The target is an MmcQ-like protein from Vibrionaceae.

Target sequence: MNNLQLAKFLDTFVSAESGYPFGPEALVYKVKGKMFAILAMREGREYVTLKVVPEDGEVLTSQFNDITPGYHTNKRHWITIYYPGDVEDGLIEDLCERSYELVVKKLPKSQQATLGV

Starting nanobody, numbered sequentially along the chain: QVQLQESGGGLVQAGGSLRLSCAASGHTSSLSSMGWFRQAPGKEREFVGAIIFRKDYTSYADSVKDRFTISRDNAKNTVYLEMNNLKPEDTAVYYCAARRRVGVGLYRPEGYDYWGQGTQVTVSS

Here is the predicted structure of the unmutated complex.
């Protein structure tokens, strides 16, 4: 996995919009104005920061060397995944989908209806 | 409802090629993606690859990368699996699957709402 490939995957998400609200170093994905993924680099390693349920975050950070609590984000509700590493591409993609769904489920029902989910 | 029909399975020698087709019918506008899974005797159903209809993004299992290609014909509601350089280890029943929504998992069988009956692929040495 790399940031170019993951950005192509994230671009498939309904109403996903990307940009650089914090400057050119971090590509931020939003749905209806709410962040669900942050793609960046730290110390030569590419990573994604994703929203999680706190209990899932605790399990993931304990199981994987390359998953840590969210970098520059709320550490209880976000994780950071470094790649390449001990996390398979399929799991990275699955965690992106879970982050998007967590954000969408907290949107007003009228906005959820416009997403067709 | 959505119905899926696979075709194109058969017997092929190692190093050969096959193209599988999956035709979707019914409420196909509700689908977000279609994928291919396979099941060899005594094994669990495993992910082969999928296509997400938005932007035609394709993803593949590592074991089939660079040998298998997924494509789509929007006019026919049909997804194809082109299998090249086939190996005896590719012998399995191949299933087409389709899903409506994001957030359950692209690579997991539980993420898919609709399934075809399967088509046998046998690769002889």

The structures and binding effects that follow are computed estimates, not measurements.

Problem. Trial 1 makes the swap Y57F in the nanobody's CDR2. How does it compare with the starting design?

Solution. The swap is expected to hurt. Y57 lies against the target's helical K8, F9 and T12 and hydrogen-bonds to target E93. Phenylalanine keeps the ring but lacks the hydroxyl, and no reliable pose emerges, suggesting that the polar link matters. The starting design remains the incumbent, the best so far.

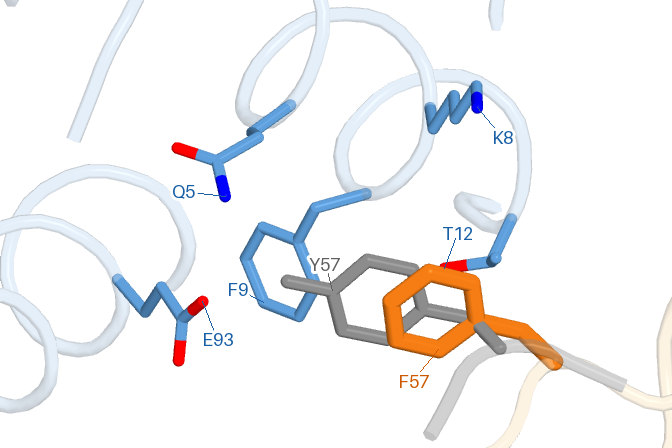
Y57F beside target Q5, K8, F9, T12 and E93, with the old side chain gray, the new one orange and target residues blue. The close-ups each come from a single predicted structure, whose polar contacts are dashed; the discussion ignores those that don't recur across predictions.

Problem. Trial 2 combines V102A/R108H in CDR3. What is the effect?

Solution. The predicted effect is negative. V102 rests on target F13 and E97, while R108 forms a salt bridge with target D94, despite lying near the like-charged R98. Alanine offers less packing surface and histidine is mostly uncharged, but the variant's pose is uncertain and neither swap can be singled out.

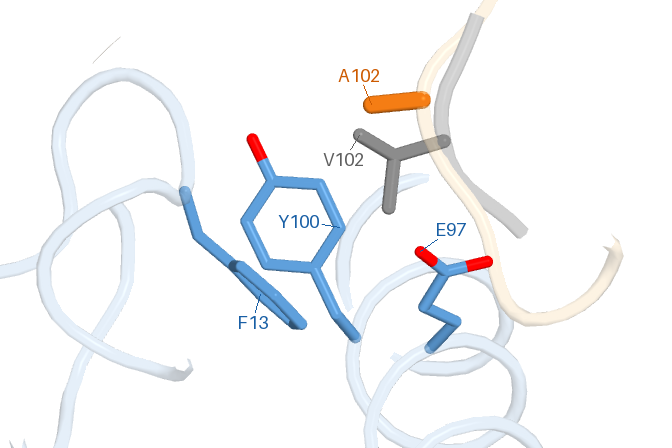
V102A laid onto the earlier pose, beside target F13, E97 and Y100.

Problem. Trial 3 puts a positive charge into CDR3 with Y107R. How does it fare?

Solution. Predicted binding is stronger. Y107 sits against target G90; arginine keeps that contact and adds a salt bridge to target E93. Pairing with this acidic helix plausibly outweighs the loss of the bridge between framework K65 and target D89. This variant becomes the incumbent.

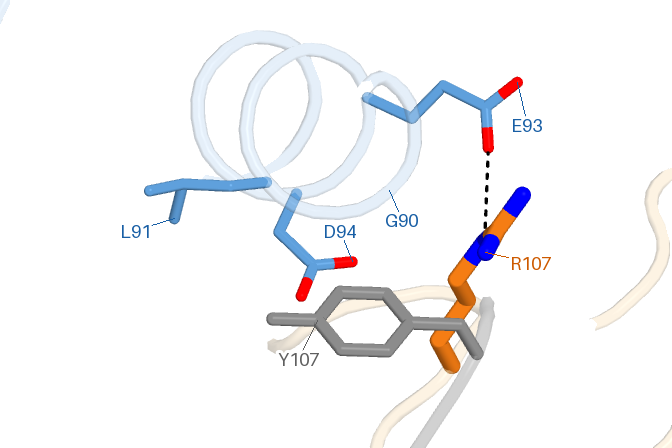
Y107R beside target G90, L91, E93 and D94.

Problem. Trial 4 places two histidines in CDR3, G103H/R107H. What follows?

Solution. The pair is expected to help. H107 still meets target G90, and replaces the salt bridge to E93 with packing and a hydrogen bond. Position 103 trades its backbone hydrogen bond to target E97 for packing on F13 and Y100, while binder V102 loses contact with F13 and E97. This trial cannot divide the credit, and both swaps are carried forward.

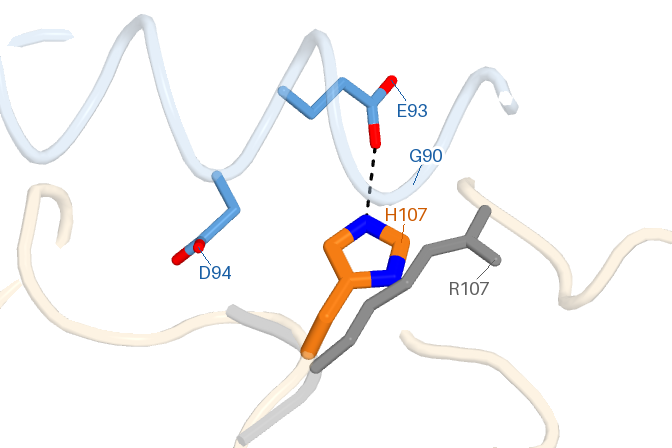
R107H beside target G90, E93 and D94.

Problem. Trial 5 enlarges a CDR2 residue with S59H. What happens?

Solution. Predicted binding is much weaker, and the incumbent stays. The small hydroxyl of S59 hydrogen-bonds to target E93, and with histidine the binder finds no dependable placement. The ring may be unable to make the same bond in the space available.

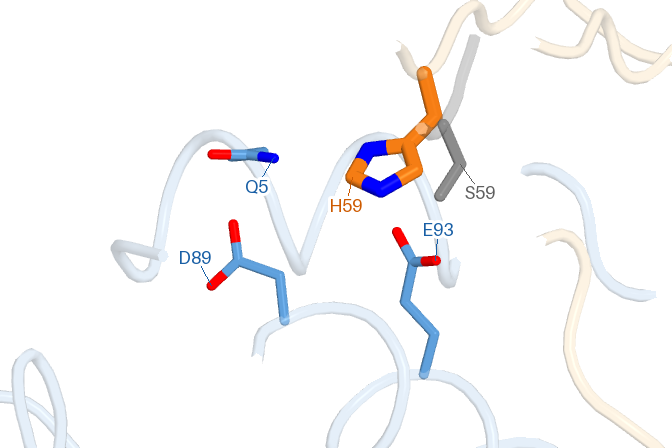
S59H beside target Q5, D89 and E93.

Problem. Trial 6 alters CDR1 and CDR3 together with S33P/R101L. What is the result?

Solution. The predicted effect is strongly negative. S33 has no consistent target contact and R101 only grazes target V117, so lost contacts do little to explain why the pose becomes uncertain. Proline might distort the backbone, or the charge of R101 might matter near the acidic surface. Neither swap is kept.

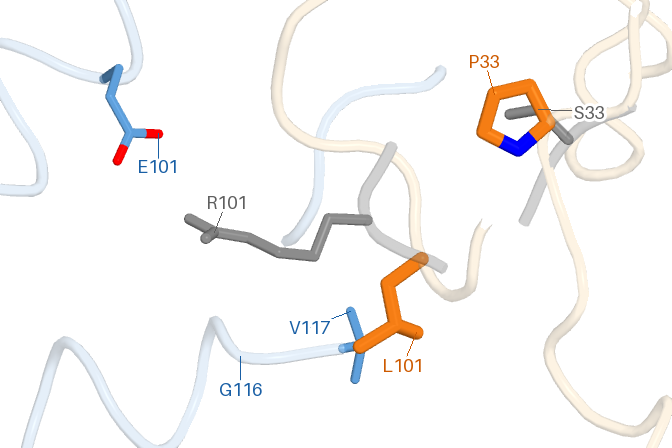
S33P/R101L laid onto the earlier pose, beside target E101, G116 and V117.

Problem. Trial 7 removes a CDR3 side chain with V104G. How does the design respond?

Solution. This swap is expected to help greatly. V104 only brushes target E97 and E101, and glycine just skims E101, but neighboring binder V102 regains its packing on E97. Glycine may let the loop settle more comfortably against the helix. The incumbent now carries H103, G104 and H107.

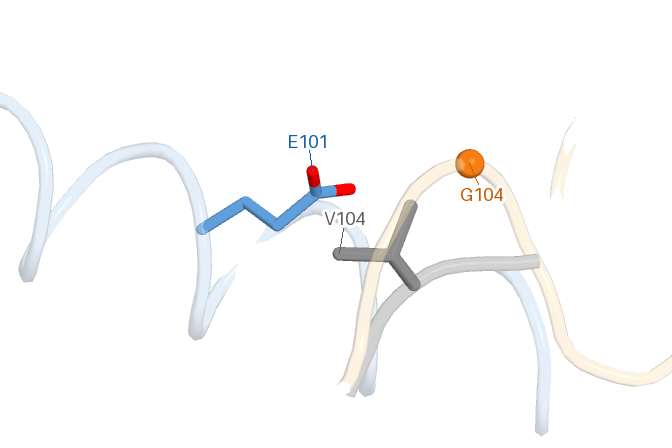
V104G near target E101, with the old binder laid onto the new pose.

Problem. Trial 8 returns to CDR2 with S59A. What does it do?

Solution. It is expected to hurt badly. Alanine cannot make the serine's hydrogen bond to target E93, and the pose shifts. Binder R54 loses its bond to the backbone of target T12, and Y57 loses both a bond to target Q5 and packing on E93. With smaller and larger replacements both faring poorly, the serine hydroxyl appears to hold CDR2 in register.

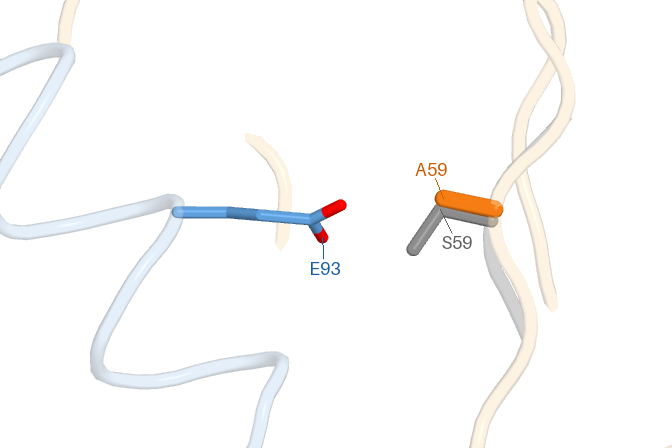
S59A beside target E93.

Problem. Trial 9 restores a starting CDR3 residue with H103G. How does that compare?

Solution. Predicted binding is about the same. H103 by now makes only glancing contact with target E97 and E101, and glycine recovers the backbone hydrogen bond to E97. Binder V102 gains packing on target F13, while Y57 loses its bond to Q5. Histidine seems dispensable in this background, though the incumbent retains it.

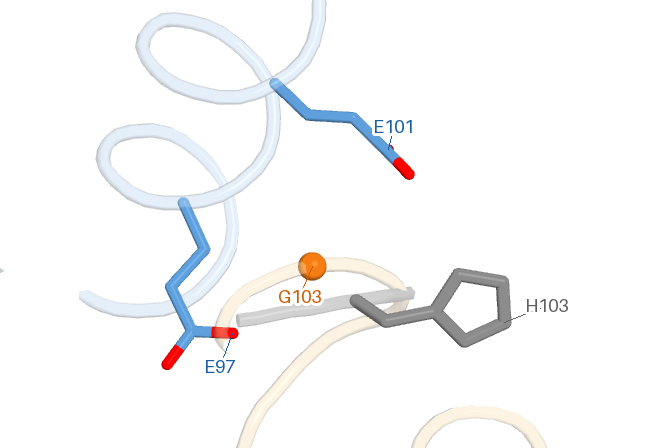
H103G beside target E97 and E101.

Problem. Trial 10 lengthens a CDR3 side chain with V102I. What is the effect?

Solution. The predicted effect is neutral, and valine stays. Isoleucine keeps valine's packing on target E97 and Y100 and also reaches F13, but binder Y57 loses its bond to target Q5. Either branched hydrophobic residue seems to fit.

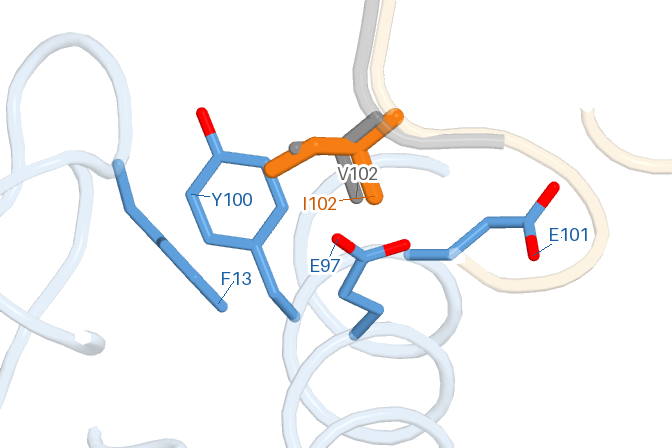
V102I beside target F13, E97, Y100 and E101.

Problem. Trial 11 adds a small polar side chain to CDR3 with G104T. How does it fare?

Solution. Predicted binding is weaker. Where glycine scarcely meets target E101, T104 makes a backbone hydrogen bond to E97, and binder H103 now packs against target E97 and Y100. However, V102 loses those same contacts. Threonine is branched like the original valine and may strain the loop similarly, so glycine stays.

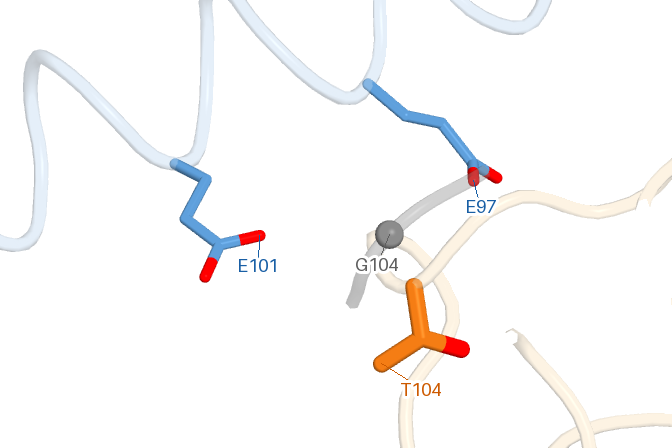
G104T beside target E97 and E101.

Problem. Trial 12 introduces lysine into CDR3 with G105K. What follows?

Solution. Little change in binding is expected. Like glycine, lysine only grazes target D94 and E97, forming no salt bridge. Binder V102 and G104 gain backbone bonds to target G116 and E97 respectively, and R108 moves clear of target R98. Against that, V102 leaves target Y100 and binder L106 loses its backbone bond to E97. The changes apparently cancel, and the incumbent stands.

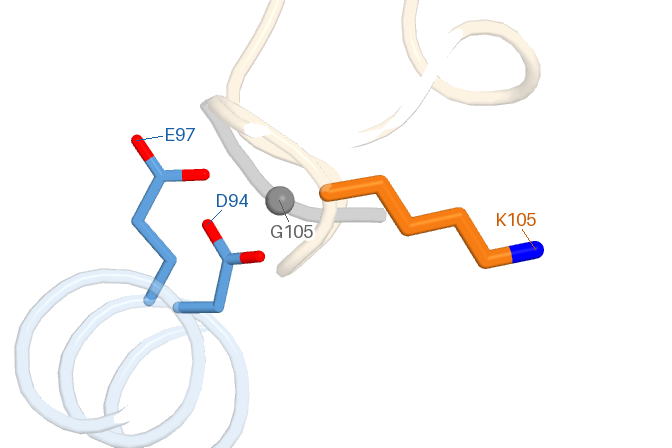
G105K beside target D94 and E97.

Problem. Trial 13 brings back the starting tyrosine in CDR3 with H107Y. What happens?

Solution. The predicted effect is sharply negative. H107 nestles against target G90 and D94, hydrogen-bonds to E93, and bonds through its backbone to D94. Tyrosine yields no trustworthy pose in this background. Since arginine also outdid tyrosine, the position probably rewards a side chain able to engage E93.

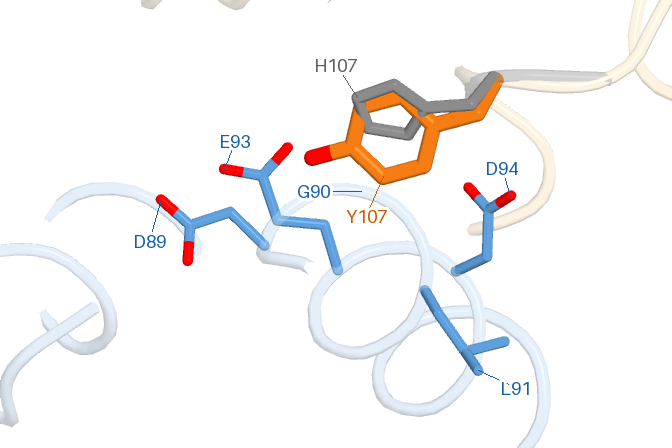
H107Y laid onto the earlier pose, beside target D89, G90, L91, E93 and D94.

Problem. Trial 14 pairs swaps in CDR2 and CDR3, Y57K/V102I. What is the result?

Solution. Predicted binding is far weaker. Y57's packing on target K8, F9, T12 and E93 disappears, along with its bonds to Q5 and E93. The binder adopts a different pose, with K57 skimming target S62 and Q63. I102 leaves target E97 and Y100 for V59, Q63 and L91, with a backbone bond to R98. Because V102I alone is neutral, losing the tyrosine is the likely cause.

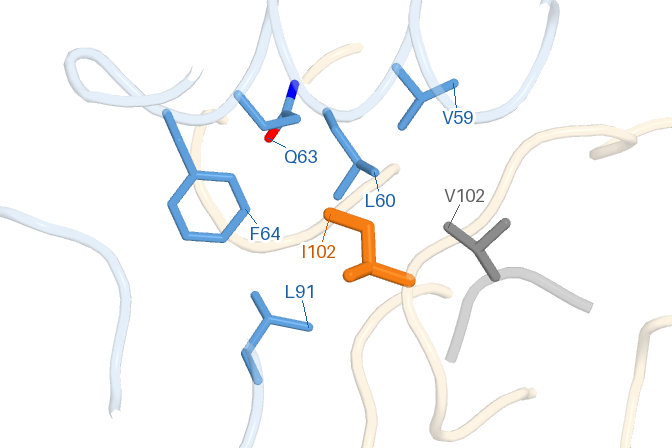
V102I beside target V59, L60, Q63, F64 and L91, with the old binder laid onto the new pose.

Problem. Trial 15 moves a side-chain branch in CDR2 with I52L. How does it compare?

Solution. The swap is expected to hurt. Both residues pack against target F9 and T12, and binder G104 even gains a backbone bond to target E97. The contacts do not explain the decline, though isoleucine's shape may simply fit better.

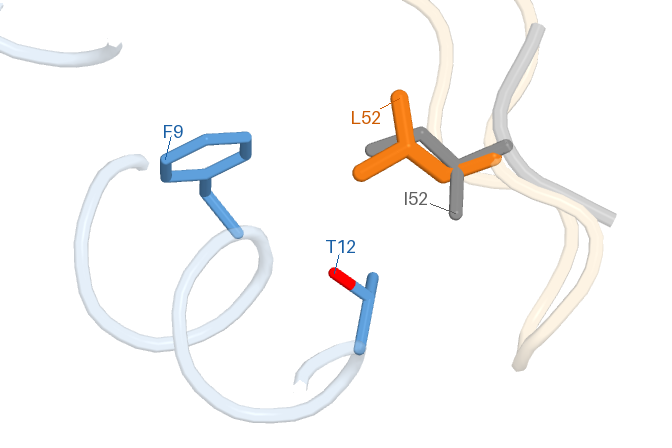
I52L beside target F9 and T12.

Problem. Trial 16 tries an aromatic ring at the same position, I52F. What does it do?

Solution. Predicted binding weakens greatly. Phenylalanine still meets target F9 and T12, and binder K55 and V102 gain packing on target T12 and F13 respectively. Yet R54 loses its packing and hydrogen bond at T12, and Y57 its bond to Q5. The ring probably displaces its neighbors. With leucine also inferior, shape seems to count for more than hydrophobicity alone.

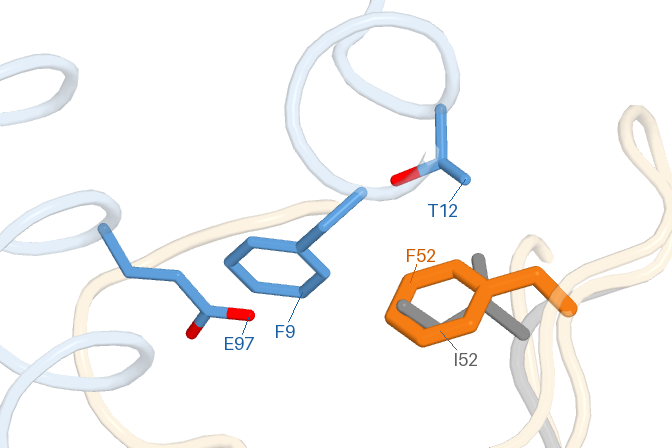
I52F beside target F9, T12 and E97.

Problem. Trial 17 changes CDR2 and CDR3 with R54Q/G104F. How does the design respond?

Solution. The predicted effect is negative. Glutamine keeps R54's packing on target T12 but loses the bond to its backbone and the contact with V14. F104 packs on target E97 and E101, which glycine hardly reaches, and binder R108 gains a salt bridge to D94. Meanwhile binder R101 and V102 lose their packing on target V117 and E97 respectively. Either swap could be responsible, and neither is kept.

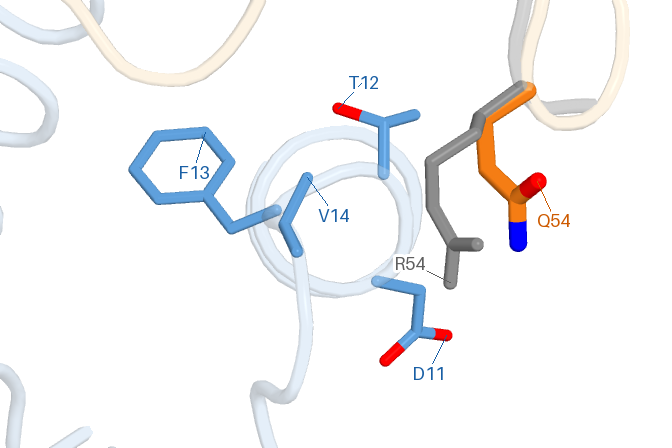
R54Q beside target D11, T12, F13 and V14.

The best design overall comes from trial 7. It differs from the start by G103H/V104G/Y107H, has a confidently modelled interface, and is predicted to bind far more strongly.

Final sequence: QVQLQESGGGLVQAGGSLRLSCAASGHTSSLSSMGWFRQAPGKEREFVGAIIFRKDYTSYADSVKDRFTISRDNAKNTVYLEMNNLKPEDTAVYYCAARRRVHGGLHRPEGYDYWGQGTQVTVSS

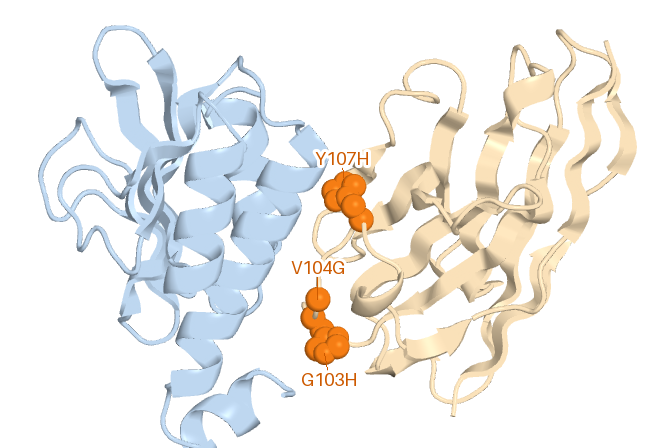
The final complex, with the target pale blue, the binder pale orange and the side chains that differ from the start as orange spheres.

Against this target, the predictions favor a binder that pairs shape-matched packing around target F9 and T12 with hydrogen bonds to target E93. In CDR2, that means isoleucine at 52, tyrosine with both ring and hydroxyl at 57, and a small serine at 59. R54 adds a bond to the target's T12 backbone, although its value is never tested alone.

Along the target's acidic helix, the predictions favor histidine at binder position 107, which also engages E93, and glycine at 104, which seems to let valine or isoleucine at 102 rest on target E97 and Y100. Binder R99 pairs with target E97, and the L106 backbone bonds to D94 and E97. Positions 103 and 105 tolerate the alternatives tried. The changes to avoid are removing the hydroxyl at 57 or 59, enlarging 59, reshaping 52, restoring tyrosine at 107 and putting a branched side chain at 104.